Biochemist: An aspartate in a loop between helical stretches marks this site on our target, a bacterial RNA polymerase sigma-70 region 2 domain-containing protein.

The target sequence is: MGDGLMPDIDGLLYTSFLTNNDSKALEALFNKYRDGLILFIYGFVQNIDEAEELMMDTFAVLVSGTACYKEKANASFKTWLYTIAKNQALLCLRKRKFIFISPDKEFLNNLEADECHQPVAELLKNERNTHLYRAMKSIDPCYRQALFLLFFENMKPEQISRIIKKNIKQTYNILARGKESLRIAYERTAK

The binder, a nanobody, starts as: EVQLVESGGGVVQPGGSLRLSCAASGFSSRDYLMYWYRQAAGIERELIAAITLNGNTDYVDSVKGRFTISRDNSENTMYLQMNSLRAEDTGLYYCATASYSLYSPRPAYWGQGTLVTVSS

Backbone model:
Amino acid sequence: MGDGLMPDIDGLLYTSFLTNNDSKALEALFNKYRDGLILFIYGFVQNIDEAEELMMDTFAVLVSGTACYKEKANASFKTWLYTIAKNQALLCLRKRKFIFISPDKEFLNNLEADECHQPVAELLKNERNTHLYRAMKSIDPCYRQALFLLFFENMKPEQISRIIKKNIKQTYNILARGKESLRIAYERTAK
Amino acid sequence: EVQLVESGGGVVQPGGSLRLSCAASGFSSRDYLMYWYRQAAGIERELIAAITLNGNTDYVDSVKGRFTISRDNSENTMYLQMNSLRAEDTGLYYCATASYSLYSPRPAYWGQGTLVTVSS
């Protein structure tokens, strides 16, 4: 179910792409969501090159039409898009776990390289966002995804619950515990 | 310089019809997403209808089936056909637009508004 009170303009743009080959509409959606998707996916895979690739894979799913956007079922295009992105990230993590003999070492090396690279900072655009995002990186991953959607994408708990696949009560609990954990982490690095 | 001028507002009885027009200048409508918003007294503007370059449309639930947005790209003009008007449709009606290349959550350009009054 969409927002119900207002048109879902992003969904309208996607429909225009699907029904009229409106490539400008798809490009507008790409430009709007590119950076947020990279940052969200990076919170799972912790490798910027993989995050960018998975963001592109997310849009490849949209172009292929293999995932059906249903406004009523998905609440909004934005919610649906982030659900796809999460699925791509989780699939990547499962493949790593089965393939690598020493996944922790390679994973840690990629993580450290990204900490030394400025590309993530450029996506965050300002020092406040960079500090907030860095603090989020130090907390439990289950809180991190929910808090990203809340603070960086301004999503409502109902939308977040659909993406993290928790009921609304669980979602409120995750957000509450996550906010406290984030506050402590943010203040620890705020000096 | 982009300019949007609304016209066609007026006073109408409940159940009546009006057709609003939005004349655009200073850009090609072929590259823009176009909107109708309305504002009742003391309330924030609300998006009620949108149309893409290729004529795909969407509406807020309260006007679905009663209002029809359309556009004529050759004349750089957008229309809102309003049927079965109700007292709660009273307000200022604004056309607005945003470029696909500079797409953002809020429109970049706005008209001055045209008043629609539905009274018995």

Structural biologist: Every structure and outcome here is a computed prediction, and none is measured. Numbering runs sequentially along each chain.

Biochemist: What is the predicted binding outcome of D31W, N56Q and Y103N?

Structural biologist: A large reduction. Originally, CDR1's Asp31 forms a salt bridge with target Lys24, and CDR2's Asn56 hydrogen-bonds to target Ser16 and Thr19. CDR3's Tyr103 lies against target Ile9, Leu13, Ala28 and Lys32 and hydrogen-bonds to Asp10. The variant cannot be placed reliably, and no single mutation takes the blame.

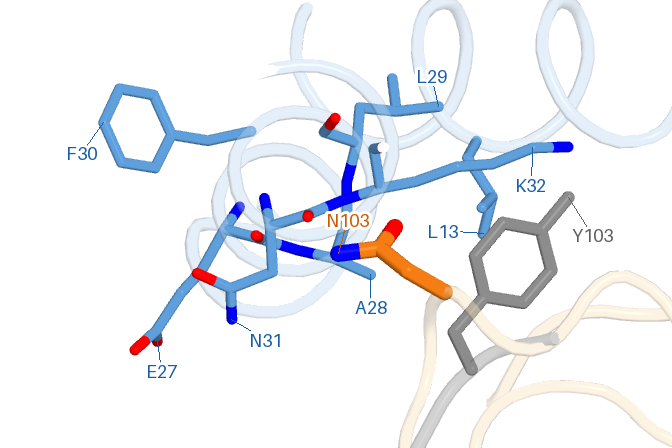
Y103N overlaid on the earlier pose near target Leu13, Ala28 and Lys32, with the old side chain gray, the new orange and the target blue. Dashes in these pictures mark polar contacts in a single prediction; the text counts only contacts that most of the models share.

Biochemist: How does N54G, Y100F and P105G compare with the start?

Structural biologist: It is predicted to outperform it, becoming the running best. In CDR2, Gly54 only grazes target Asn20 and loses the asparagine's hydrogen bond to target Asp22. In CDR3, Phe100 also loses a bond to target Asp22, but keeps Leu13 and Lys24 and adds Ala28. Binder Gly105 brushes target Lys32, whereas proline had no steady partner. These contacts don't clearly explain the gain.

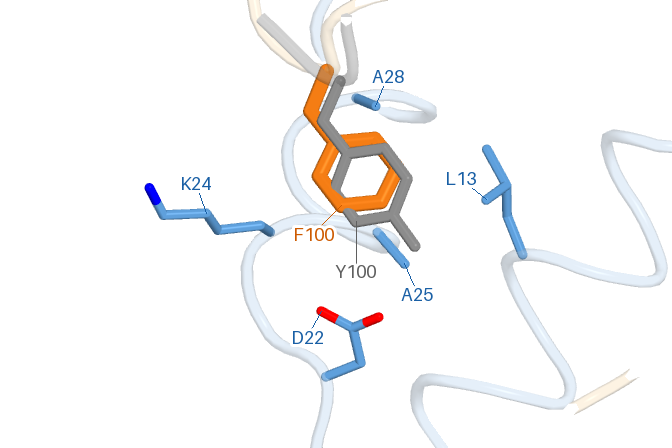
Y100F beside target Leu13, Asp22, Lys24 and Ala28.

Biochemist: Does F100R with S104I bind more tightly or more loosely?

Structural biologist: Far more loosely, by prediction, with no dependable pose. Arginine puts a charge where the ring met target Leu13 and Ala28, which may be costly. CDR3's Ser104 bonded to target Lys32 through its backbone, so isoleucine's effect is unclear.

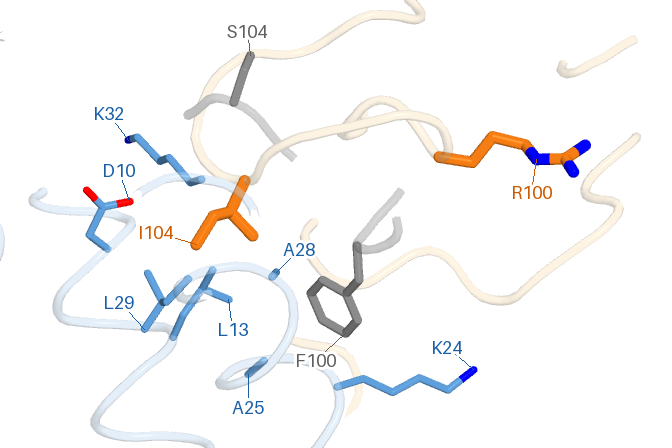
F100R and S104I overlaid on the earlier pose near target Leu13, Lys24 and Lys32.

Biochemist: Do S29F and G54F give better affinity?

Structural biologist: No, much poorer predicted affinity, and the placement is uncertain. CDR1's Ser29 had no steady target contact, and binder Gly54 hardly reached target Asn20. Either bulky ring might disturb its loop.

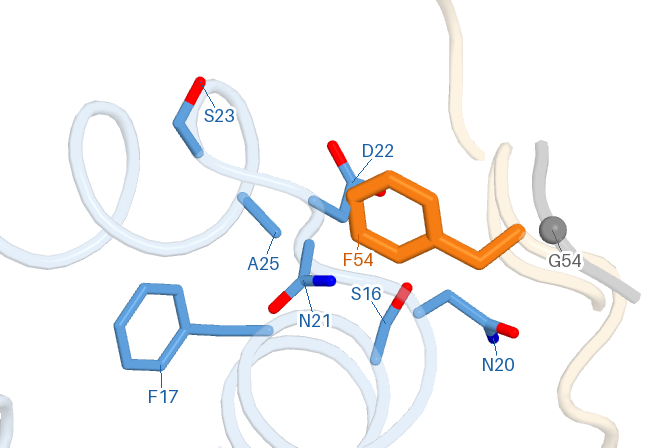
G54F overlaid on the earlier pose near target Ser16, Asn20 and Asp22.

Biochemist: Up, down or flat for R30D, T57S and Y103F?

Structural biologist: Predicted binding is sharply down, without a trustworthy pose. CDR1's Arg30 only skimmed target Lys24, as CDR2's Thr57 did target Leu12. Binder Phe103 lacks the hydroxyl that presumably bonds to target Asp10. That is a plausible cause, though the charge reversal could contribute.

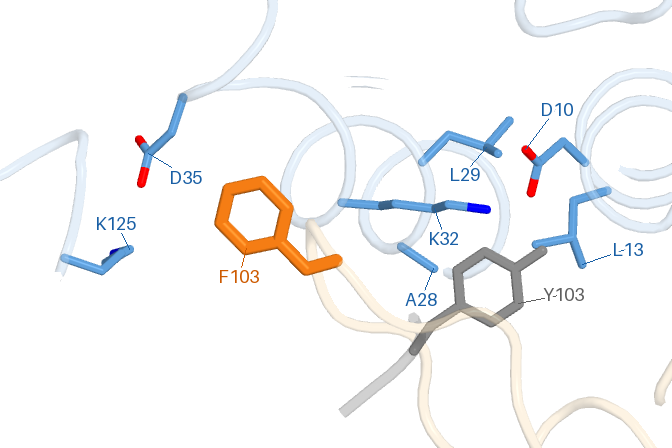
Y103F overlaid on the earlier pose near target Asp10, Leu13 and Lys32.

Biochemist: What comes of D31S, G54F and Y103G?

Structural biologist: A large reduction in expected binding, and no settled pose. Serine cannot keep the salt bridge to target Lys24, and glycine removes binder Tyr103's whole side chain. Either loss could matter, as could the bulk added near target Asn20.

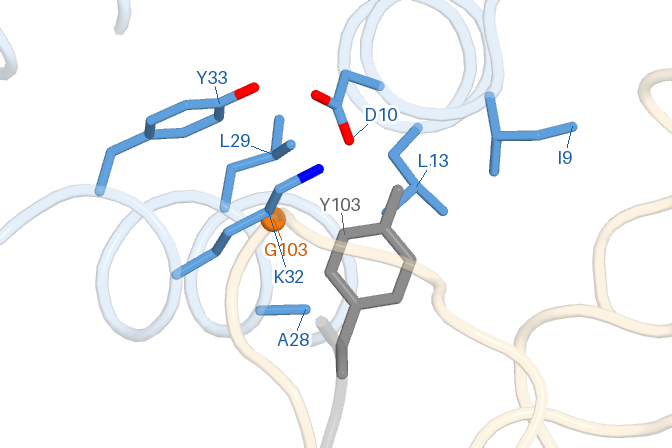
Y103G overlaid on the earlier pose near target Ile9, Asp10 and Leu13.

Biochemist: How does F100Q with Y103W compare with the running best?

Structural biologist: It falls far short in the prediction and cannot be positioned with confidence. Glutamine replaces a ring against target Leu13 with a polar amide. Tryptophan stays aromatic, but may be too large or miss the bond to target Asp10.

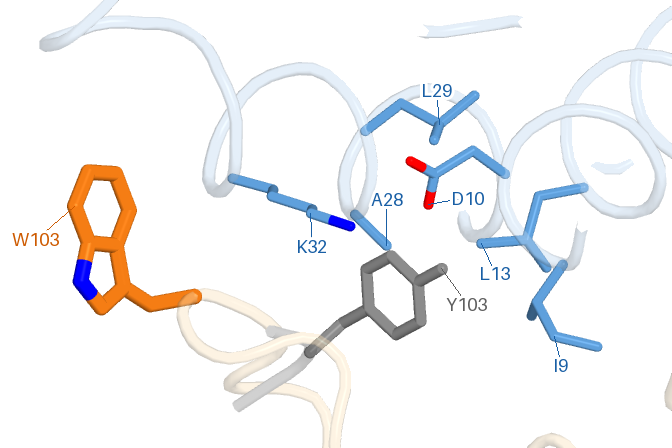
Y103W overlaid on the earlier pose near target Asp10, Leu13 and Ala28.

Biochemist: Tighter or looser with R30T and F100Y?

Structural biologist: Tighter, as modelled, so both mutations carry forward. Binder Thr30 gives up a faint contact with target Lys24. The restored Tyr100 hydrogen-bonds to target Asp22 while resting against Leu13, Lys24, Ala25 and Ala28. Elsewhere, binder Leu33 reaches target Ile9, and binder Thr52 and the Gly54 backbone gain hydrogen bonds to target Ser16 and Asn20, respectively. The hydroxyl probably helps anchor the ring, although this step doesn't isolate it.

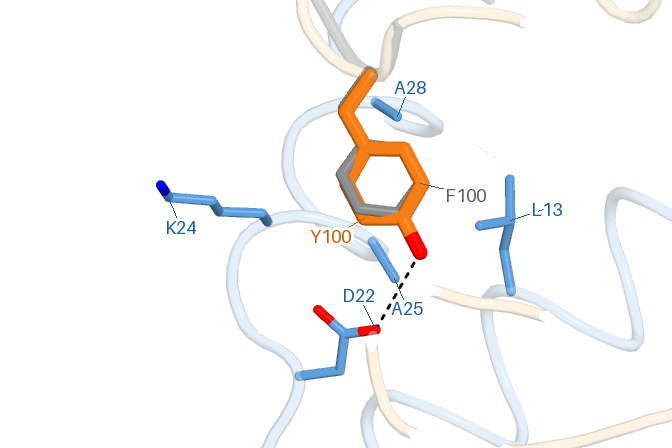
F100Y among target Leu13, Asp22, Lys24, Ala25 and Ala28.

Biochemist: Do G54T, Y100E and Y103V improve affinity?

Structural biologist: No, computed affinity is much poorer. Binder Thr54 hydrogen-bonds to target Ser16 and Asn20, but binder Glu100 scarcely reaches target Lys24, and binder Val103 retains only target Lys32. The binder's Asp31 salt bridge goes too. New contacts from binder Tyr32 and Leu102 apparently cannot make up for the rings.

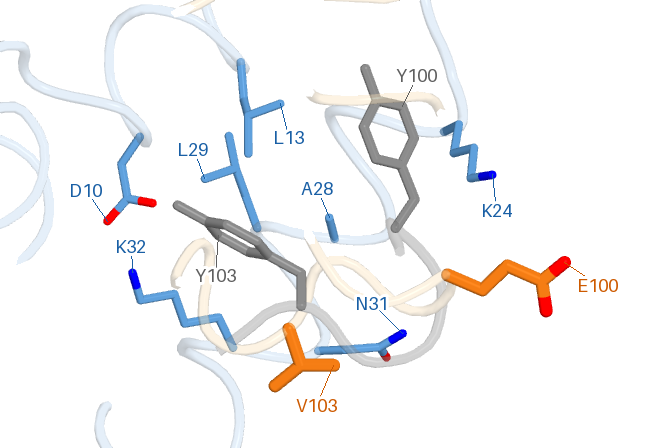
Y103V and Y100E near target Leu13, Lys24 and Lys32.

Biochemist: Up, down or flat with G54N, Y103H and S104D?

Structural biologist: Far down, by prediction. Binder Asn54 touches target Asn20 but loses glycine's backbone bonds to Asn20 and Asp22. Binder His103 keeps only target Lys32, suggesting that a smaller, more polar ring covers the hydrophobic patch poorly. Despite its charge, binder Asp104 just grazes that lysine, as serine did.

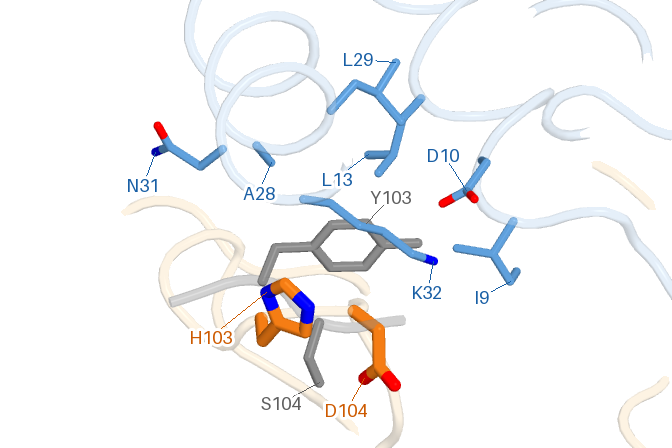
Y103H and S104D near target Asp10, Leu13 and Lys32.

Biochemist: What is the outcome of Y100F with Y103G?

Structural biologist: A large predicted reduction, with no reliable pose. The mutations remove the groups that bonded to target Asp22 and Asp10, plus the ring covering target Ile9. Since binder Phe100 was tolerated earlier, Gly103 is the likelier cause.

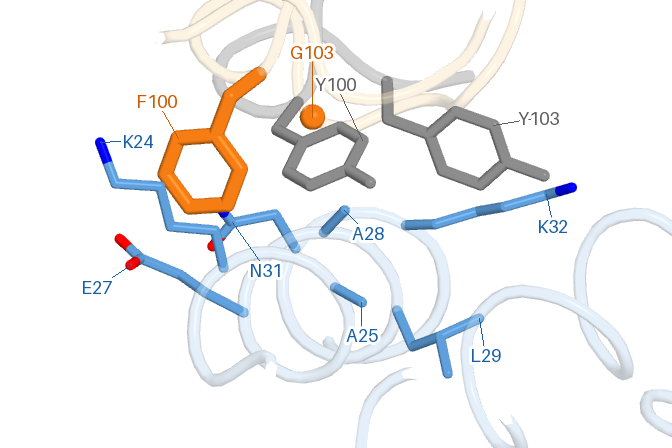
Y100F and Y103G near target Lys24, Ala28 and Lys32.

Biochemist: How does Y100F with Y103F compare?

Structural biologist: It falls far short in modelled affinity, and its placement is unresolved. Both rings remain and only their hydroxyls go, which suggests that hydrogen bonding to one or both target aspartates matters alongside packing.

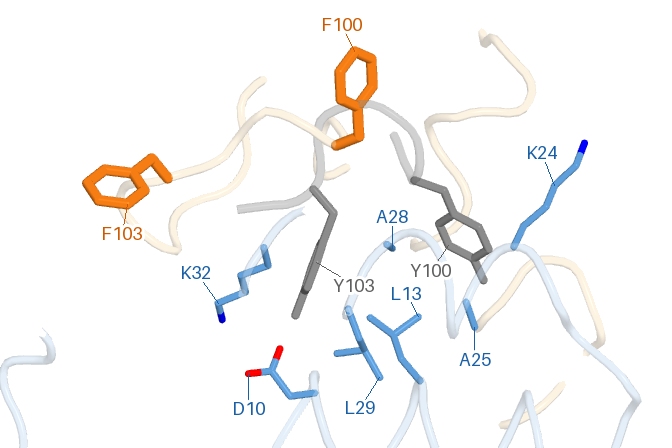
Y103F and Y100F overlaid on the earlier pose near target Asp10, Leu13 and Lys24.

Biochemist: Is G54F with N56T tighter or looser?

Structural biologist: Neither; it is predicted to bind about as well, so the running best stays. Binder Phe54 trades backbone bonds for packing against target Asn20 and Asp22. Binder Thr56 loses hydrogen bonds to target Ser16 and Thr19, keeps one to Asn20, and adds contact with Leu12 and Thr15. These exchanges may cancel. Phenylalanine can evidently fit here, which casts suspicion on S29F earlier, though the surrounding sequence differs.

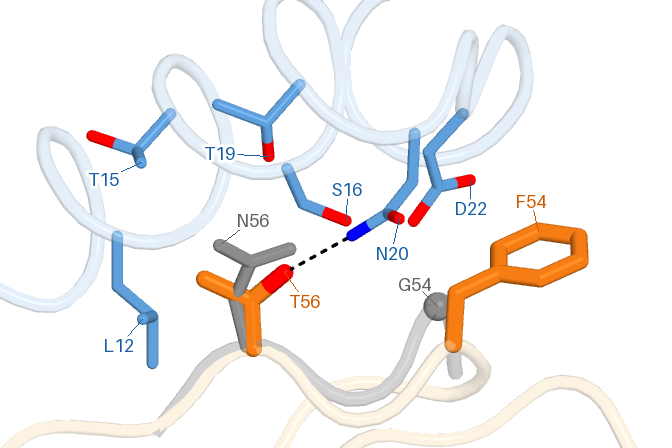
N56T and G54F beside target Leu12, Ser16, Asn20 and Asp22.

Biochemist: Do Y100R and S104L give better affinity?

Structural biologist: No, far poorer expected affinity, without a credible pose. Binder Ser104 made little contact, whereas Tyr100 both packed and bonded to target Asp22. Arginine might pair with that aspartate, but probably suits neighbouring Leu13 and Lys24 badly. Both arginine variants also alter binder position 104, so the cause stays open.

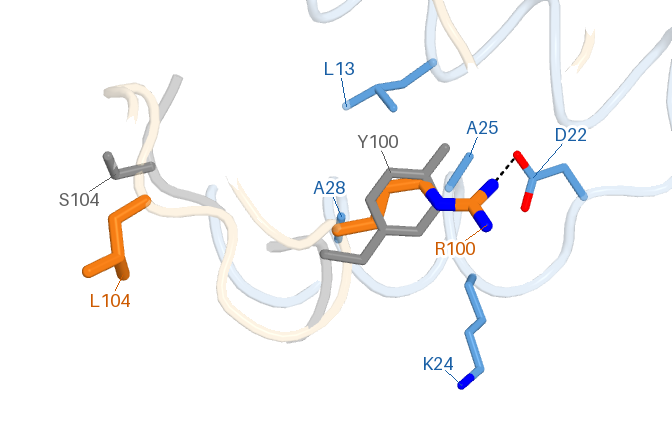
Y100R and S104L overlaid on the earlier pose near target Leu13, Asp22 and Lys24.

Biochemist: Up, down or flat for N56V and G105P?

Structural biologist: Up, in the prediction, making this the running best. Binder Val56 exchanges asparagine's hydrogen bonds for packing against target Leu12, Thr15, Ser16 and Asn20. The restored Pro105 meets target Ile9, where glycine merely brushed Lys32, and may stiffen CDR3. Binder Tyr100 adds packing with target Asp22, while binder Asp61 loses target Leu5. More nonpolar contact may explain the gain, but neither mutation is isolated.

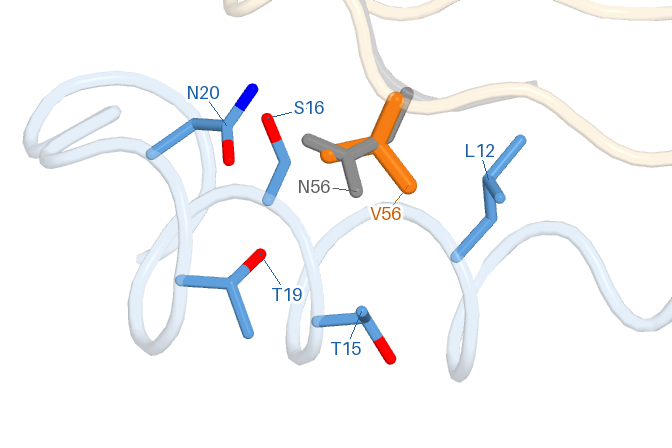
N56V beside target Leu12, Thr15, Ser16 and Asn20.

Biochemist: Which design ranks best overall?

Structural biologist: That one, predicted to be far better than the start. Its net mutations are R30T, N54G and N56V: EVQLVESGGGVVQPGGSLRLSCAASGFSSTDYLMYWYRQAAGIERELIAAITLGGVTDYVDSVKGRFTISRDNSENTMYLQMNSLRAEDTGLYYCATASYSLYSPRPAYWGQGTLVTVSS

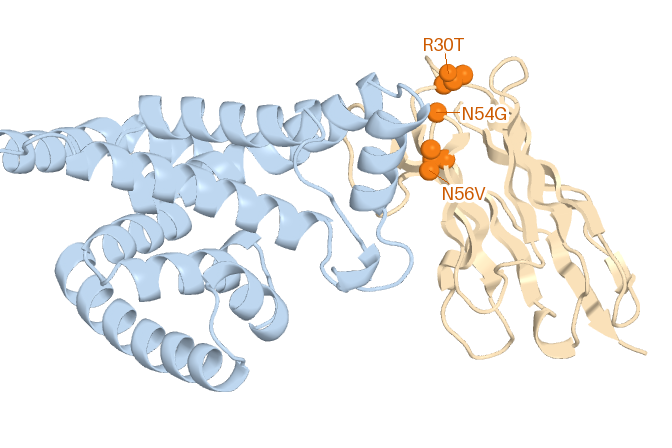
The final complex, with the target pale blue, the binder pale orange and side chains differing from the start as orange spheres.

Biochemist: What does this target want from a binder?

Structural biologist: The predictions favor tyrosines at binder positions 100 and 103, with rings covering the patch around target Leu13 and Ala28 and hydrogen bonds to Asp22 and Asp10. In support, binder Asp31 pairs with target Lys24, binder Leu33, Tyr35 and Leu47 cover target Ile9, and binder Thr52 and Asp58 meet target Leu12. The favored combination also has glycine at binder position 54, compact nonpolar valine at 56 and proline at 105, though each arrives alongside other mutations.

The predictions argue against a charged residue or glutamine at binder position 100 and, above all, against replacing Tyr103. Every variant lacking it fares far worse, even with phenylalanine there, although none changes it alone.